# Substitutions in a minibinder against SdhE

Target, FAD assembly factor SdhE from Gammaproteobacteria: MYSEAELNKFRWRSRRGMLELDLLLLPFFEEEFTNLPEKMQHTFVRLLEQDDPDLMMWFSRKAEAEDPELAGLVQMILDRVQP

Starting minibinder, 94 residues: SRRRRIKRRIRRLLAKIRRRLARNEDFQYFILYDMARRLLEVVERGGLLDEIEEALEAMERILDGEEDEIDYEDFEEAARLFLRILRRARRAQQ

The site on the target centred on a helical stretch containing Leu19, Glu20, Leu23 and Leu24. Around it lay Glu30 and Glu31, a patch formed by Met56, Phe59 and Ser60, and the tail from Arg80 to Pro83. The binder met this surface mainly with helices 2 and 4.

All structures and outcomes here were predicted by modelling, and none was tested experimentally. Each step was compared with the parent sequence, the best design up to that point, and only improvements were carried forward.

## Step 1: Y33K

Y33K led to a loss of predicted affinity. Tyr33, in binder helix 2, had rested against Pro83 at the target's tail, whereas the lysine variant could not be placed reliably. A flexible, charged chain was probably a poor substitute for a flat ring against proline.

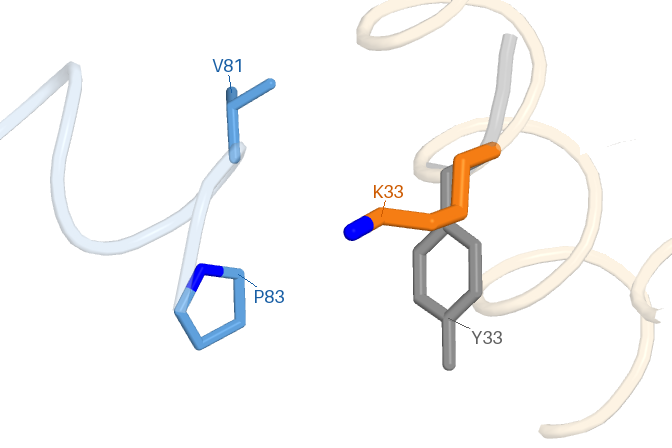
Y33K near Val81 and Pro83, with the old side chain gray, the new one orange and target residues blue. Throughout, dashed lines are the polar contacts of just the one model drawn; the text counts only contacts that most of the models share.

## Step 2: L83A

Under L83A, predicted binding was worse. Leu83 in binder helix 4 had touched target Leu23, and with alanine the binding position became uncertain. A methyl group was likely too short to maintain this hydrophobic contact.

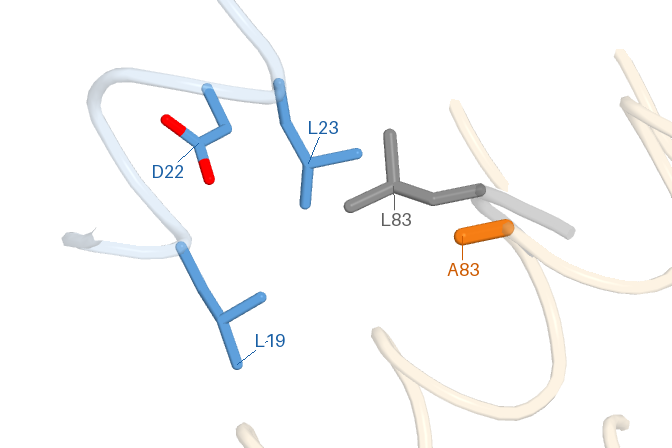
L83A with target Leu19, Asp22 and Leu23.

## Step 3: R37E and E76F

With R37E and E76F applied, modelled binding was greatly reduced. Binder Arg37 had hydrogen-bonded to the backbone of target Arg80 and Gln82, while binder Glu76 lay against target Leu19. No dependable complex emerged. Glutamate cannot donate hydrogen bonds as arginine does, but the bulky phenylalanine could also have been responsible.

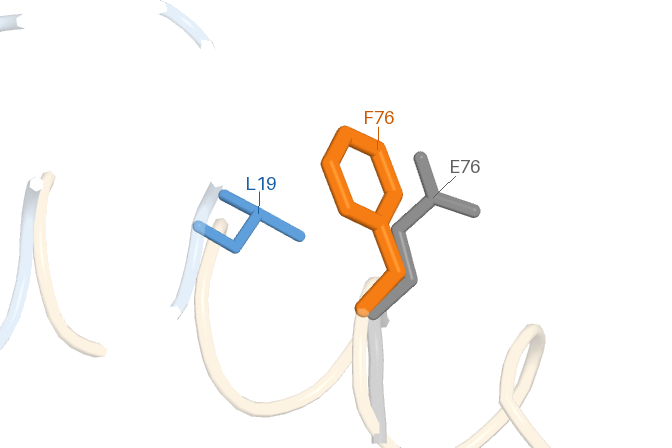
E76F near target Leu19, with the variant laid onto the earlier design's pose.

## Step 4: Y72V and E76D

Together, Y72V and E76D were about neutral for predicted affinity and were not kept. In binder helix 4, Tyr72 had hydrogen-bonded to and leaned on target Glu20, whereas valine made no lasting contact. Asp76 still touched target Leu19 but brought negative charge near Glu20, and binder Arg90 lost its salt bridge to target Glu30. The contacts did not explain why these changes cost so little.

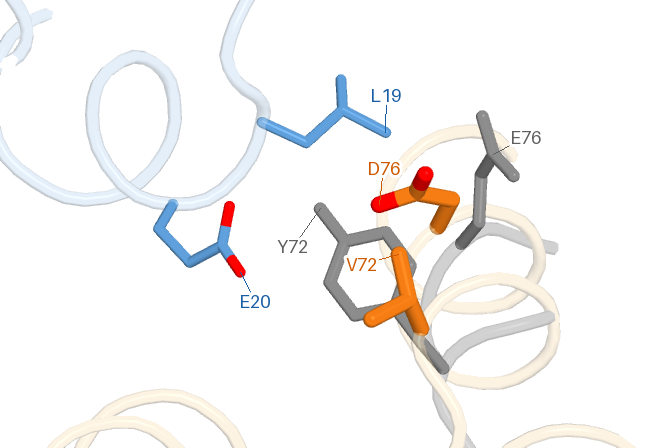
Y72V and E76D with target Leu19 and Glu20.

## Step 5: Q28V

Q28V brought a drop in predicted affinity. Gln28 in binder helix 2 had donated a hydrogen bond to target Glu20, and the valine variant had no well-defined binding position. Valine lacks a polar group and suits helices less well, and either property may have mattered.

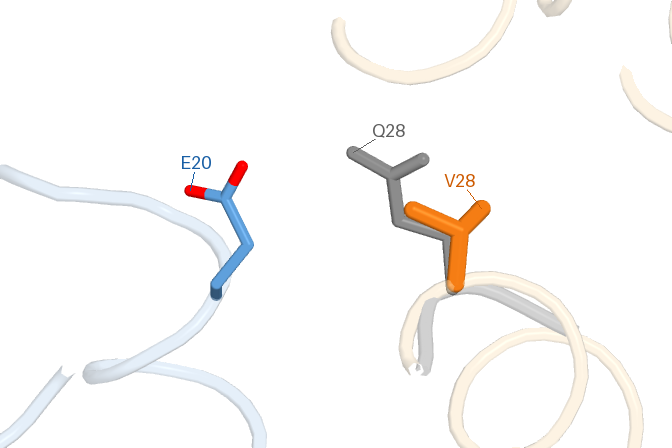
Q28V beside target Glu20.

## Step 6: R38Y

Under R38Y, computed binding was far worse. Arg38 in binder helix 2 had formed a salt bridge with target Glu31, and with tyrosine the complex could not be modelled confidently. That charge pair apparently outweighed any repulsion from the nearby target Arg80.

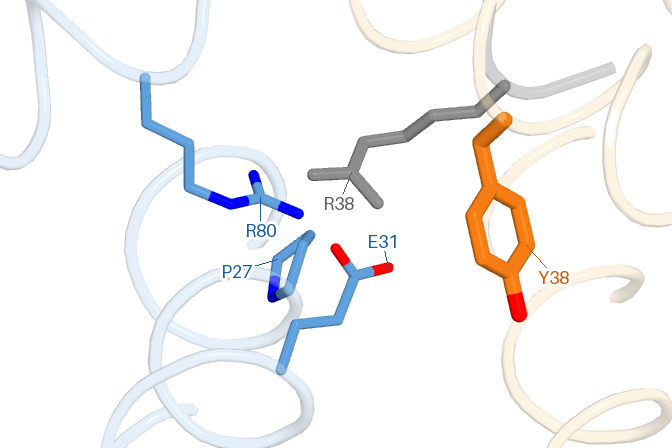
R38Y with target Pro27, Glu31 and Arg80.

## Step 7: Y72R

With Y72R applied, predicted binding was enhanced, and the variant became the parent sequence. Binder Arg72 formed a salt bridge with target Glu20 in place of the tyrosine's hydrogen bond and packing. Complementing the acid's charge plausibly accounted for the gain.

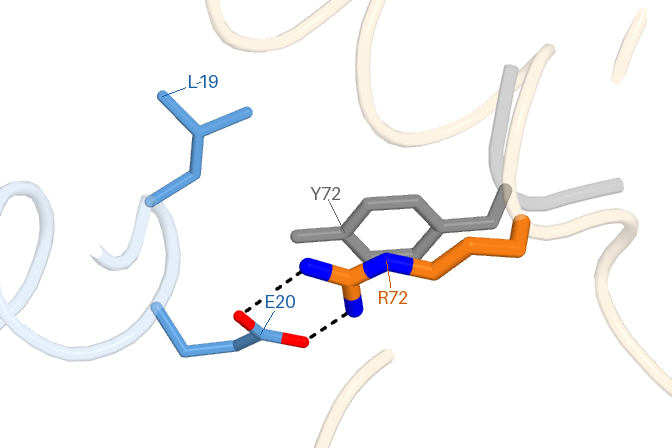
Y72R with target Leu19 and Glu20.

## Step 8: E76D

On its own, E76D was roughly neutral for predicted affinity and was not retained. Binder Asp76 lay against target Leu19 as glutamate had, suggesting that this contact tolerated a shorter acidic side chain.

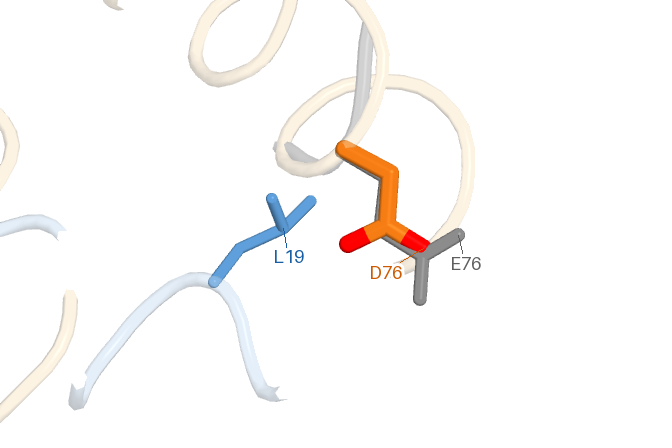
E76D beside target Leu19.

## Step 9: F27Y

F27Y produced a loss of predicted affinity. Phe27 in binder helix 2 had nestled among target Glu20, Leu24, Met56, Phe59 and Ser60. Tyrosine no longer touched Leu24 or Phe59, and binder Glu41 came close to the like-charged target Glu31. The added hydroxyl may have pushed the ring away from the hydrophobic part of the patch.

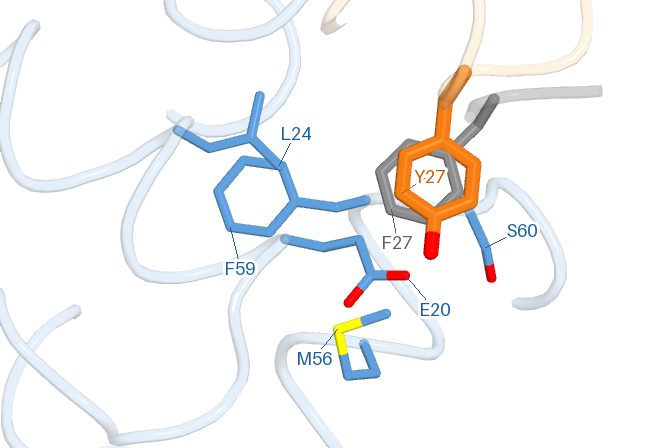
F27Y with target Glu20, Leu24, Met56, Phe59 and Ser60.

## Step 10: Y33W and R72Q

Under Y33W and R72Q, predicted binding was better, and both entered the parent sequence. Binder Trp33 kept the contact with target Pro83, while Gln72 held target Glu20 by a hydrogen bond instead of a salt bridge. Binder Arg37 lost its hydrogen bonds to the target's backbone. The broader indole ring may have covered the tail better, but neither substitution was tried alone.

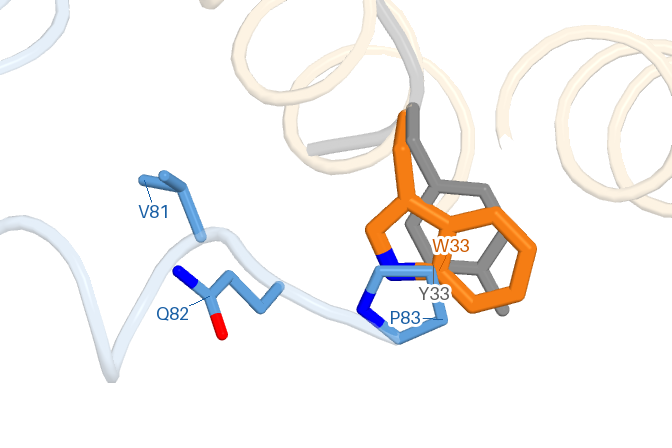
Y33W with target Val81, Gln82 and Pro83.

## Step 11: D34Y and A79E

With D34Y and A79E applied, modelled binding was sharply reduced. Binder Asp34 had sat against target Val81, and binder Ala79 against target Leu19. The variant found no reliable placement. Crowding by tyrosine or a new charge beside leucine could each have been the cause.

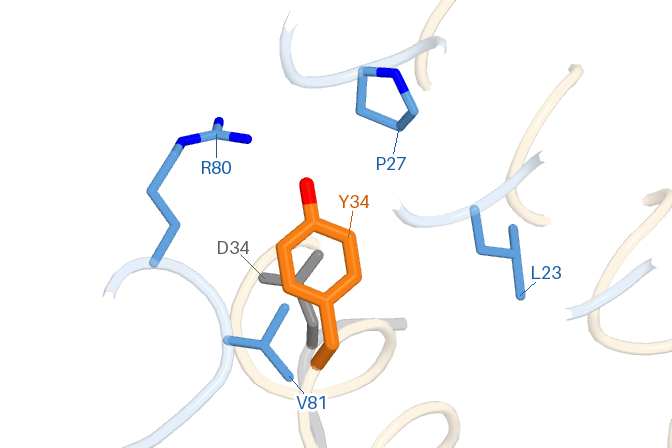
D34Y with target Leu23, Pro27, Arg80 and Val81.

## Step 12: W33M

W33M strongly reduced predicted affinity. Methionine failed to keep the tryptophan's hold on target Pro83, and binder Leu21 and Phe30 also lost contacts with the tail. Binder Phe75 and Ala79 gained contact with target Leu23, evidently without compensating. Together with the lysine result, this suggested that position 33 needed an aromatic ring.

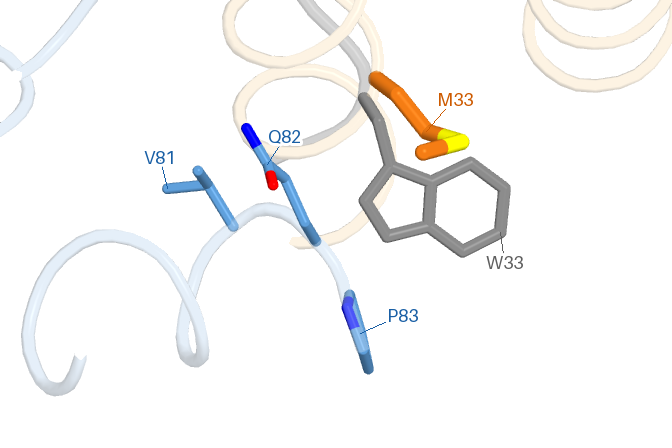
W33M with target Val81, Gln82 and Pro83.

## Step 13: M35H

M35H caused a large loss of predicted affinity. Met35 in binder helix 2 had lain against target Leu23, and histidine left the arrangement of the complex in doubt. A rigid, polar ring probably fitted the leucine less well than a pliable nonpolar chain.

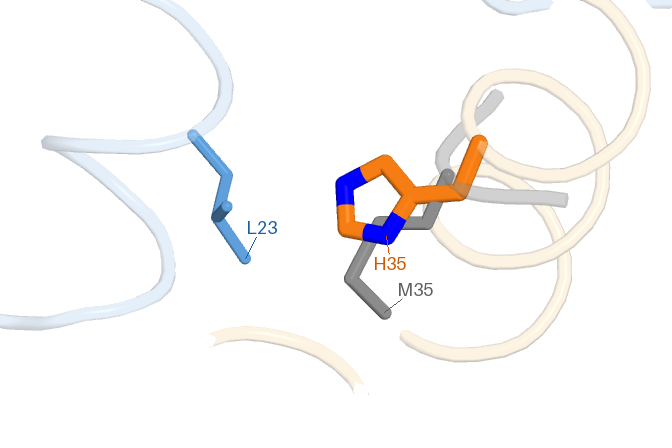
M35H beside target Leu23.

## Step 14: D34Q

Under D34Q, computed binding was much worse. Binder Asp34 had touched target Val81, while the glutamine variant gave no trustworthy complex. The extra length or the missing negative charge may have mattered, though the contacts did not distinguish them.

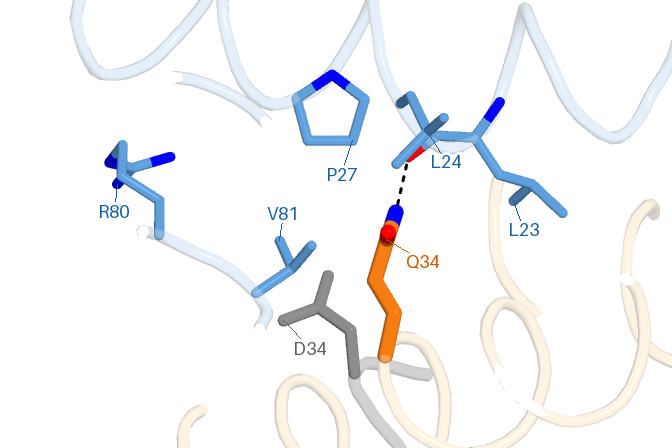
D34Q with target Leu23, Leu24, Pro27, Arg80 and Val81.

## Step 15: F27L

With F27L applied, predicted binding was enhanced, and the substitution was carried forward. Binder Leu27 touched target Leu24, Phe59 and Ser60 but gave up Glu20 and Met56. Unlike tyrosine, it preserved the Leu24 and Phe59 contacts, so a compact hydrophobic fit seemed to matter more than broad coverage.

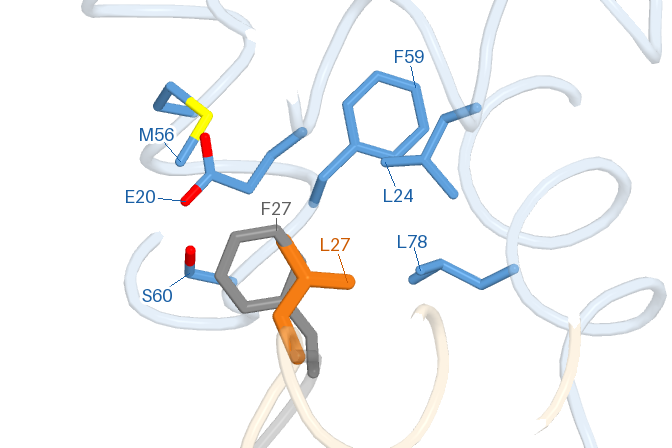
F27L with target Glu20, Leu24, Met56, Phe59, Ser60 and Leu78.

## Step 16: I31L

I31L enhanced predicted affinity and joined the parent sequence. In binder helix 2, Leu31 met the same target residues as isoleucine: Glu20, Leu23 and Leu24. Binder Phe75 gained contact with target Leu23, while Phe30 lost target Val81. Leucine's different branching or greater helix preference may have improved the fit.

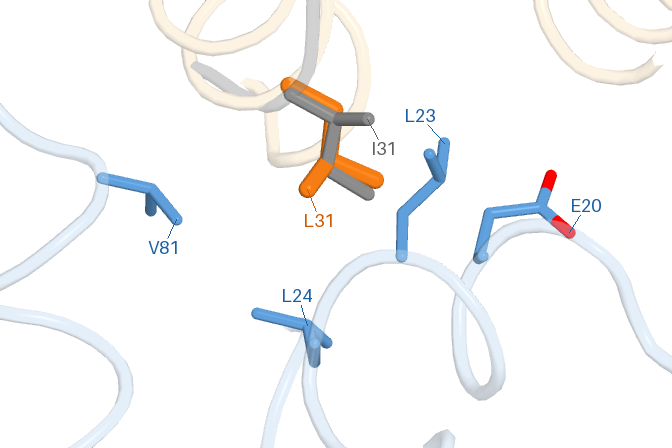
I31L with target Glu20, Leu23, Leu24 and Val81.

## Step 17: L21K

L21K gave a steep fall in predicted affinity. Leu21 in binder helix 1 had pressed against target Pro83, which lysine only grazed. The proline appeared to need nonpolar cover from this helix too.

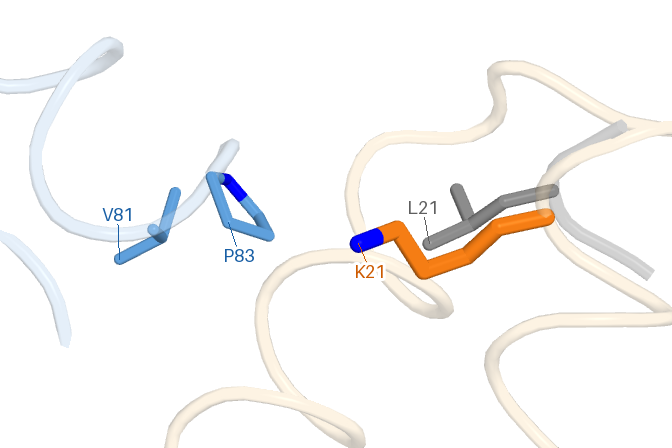
L21K with target Val81 and Pro83.

## Step 18: L27K

Under L27K, predicted binding was far worse. Lysine abandoned target Leu24 and Phe59 and just brushed Ser60. Binder Gln72 and Phe75 lost target Glu20, and binder Arg80 lost target Leu19, although binder Arg37 and Arg38 picked up contacts elsewhere. A charge in the hydrophobic patch likely shifted the whole interface.

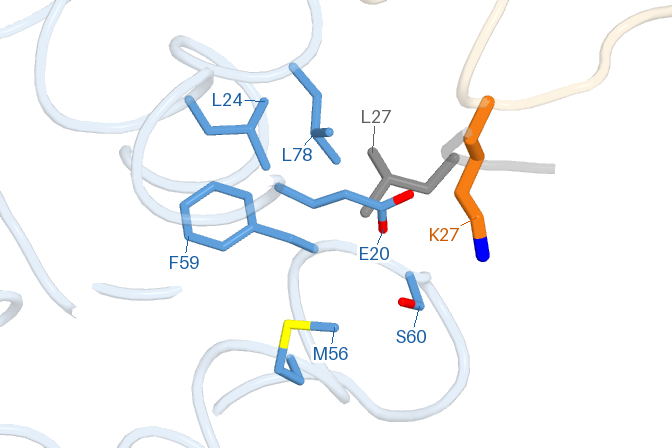
L27K with target Glu20, Leu24, Met56, Phe59, Ser60 and Leu78.

## Step 19: D34S and F75T

With D34S and F75T applied, modelled binding was greatly reduced. Binder Ser34 still touched target Val81, but Thr75 lost the phenylalanine's contacts with target Glu20 and Leu23 and scarcely reached Leu19. Binder Gln72 and Arg80 also lost their contacts, while Leu86 gained target Pro27. Removing the ring was a plausible cause, though glutamine had already shown position 34 to be sensitive.

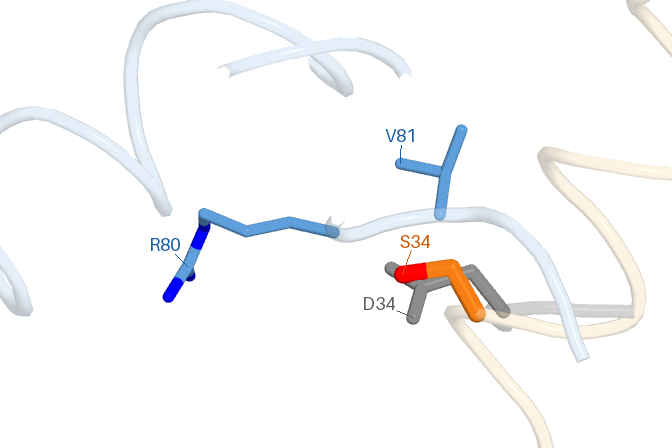
D34S with target Arg80 and Val81.

## The final design

The best design came from step 16 and differed from the start by F27L, I31L, Y33W and Y72Q. Its predicted binding was far better, and its interface was modelled with confidence.

Final sequence: SRRRRIKRRIRRLLAKIRRRLARNEDLQYFLLWDMARRLLEVVERGGLLDEIEEALEAMERILDGEEDEIDQEDFEEAARLFLRILRRARRAQQ

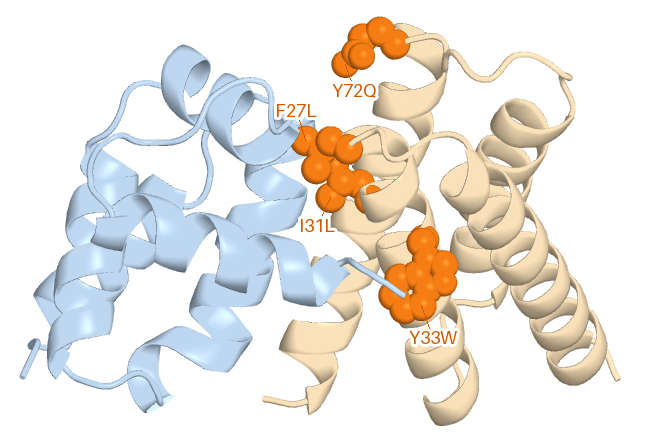
The final complex, with the target pale blue, the binder pale orange and side chains that differ from the start as orange spheres.

## What the target wants from a binder

The predictions favored hydrophobic cover for target Leu23, supplied by binder Leu31, Met35, Phe75, Phe82 and Leu83. Against target Leu24 and Phe59, position 27 did best with leucine. At the target's tail, Pro83 was best served by an aromatic ring at binder position 33 and leucine at 21.

Among polar contacts, the models favored binder Gln28 donating to target Glu20, arginine or glutamine at 72 facing the same acid, and binder Arg38 pairing with target Glu31. Position 76 accepted either acidic residue. Asp34 was best left alone, although only glutamine was tried there in isolation.

The predictions argued against lysine at 21, 27 or 33, tyrosine at 27 or 38, valine at 28, methionine at 33, histidine at 35 and alanine at 83. Most of these took away either nonpolar cover from a hydrophobic target residue or a polar partner from a target glutamate.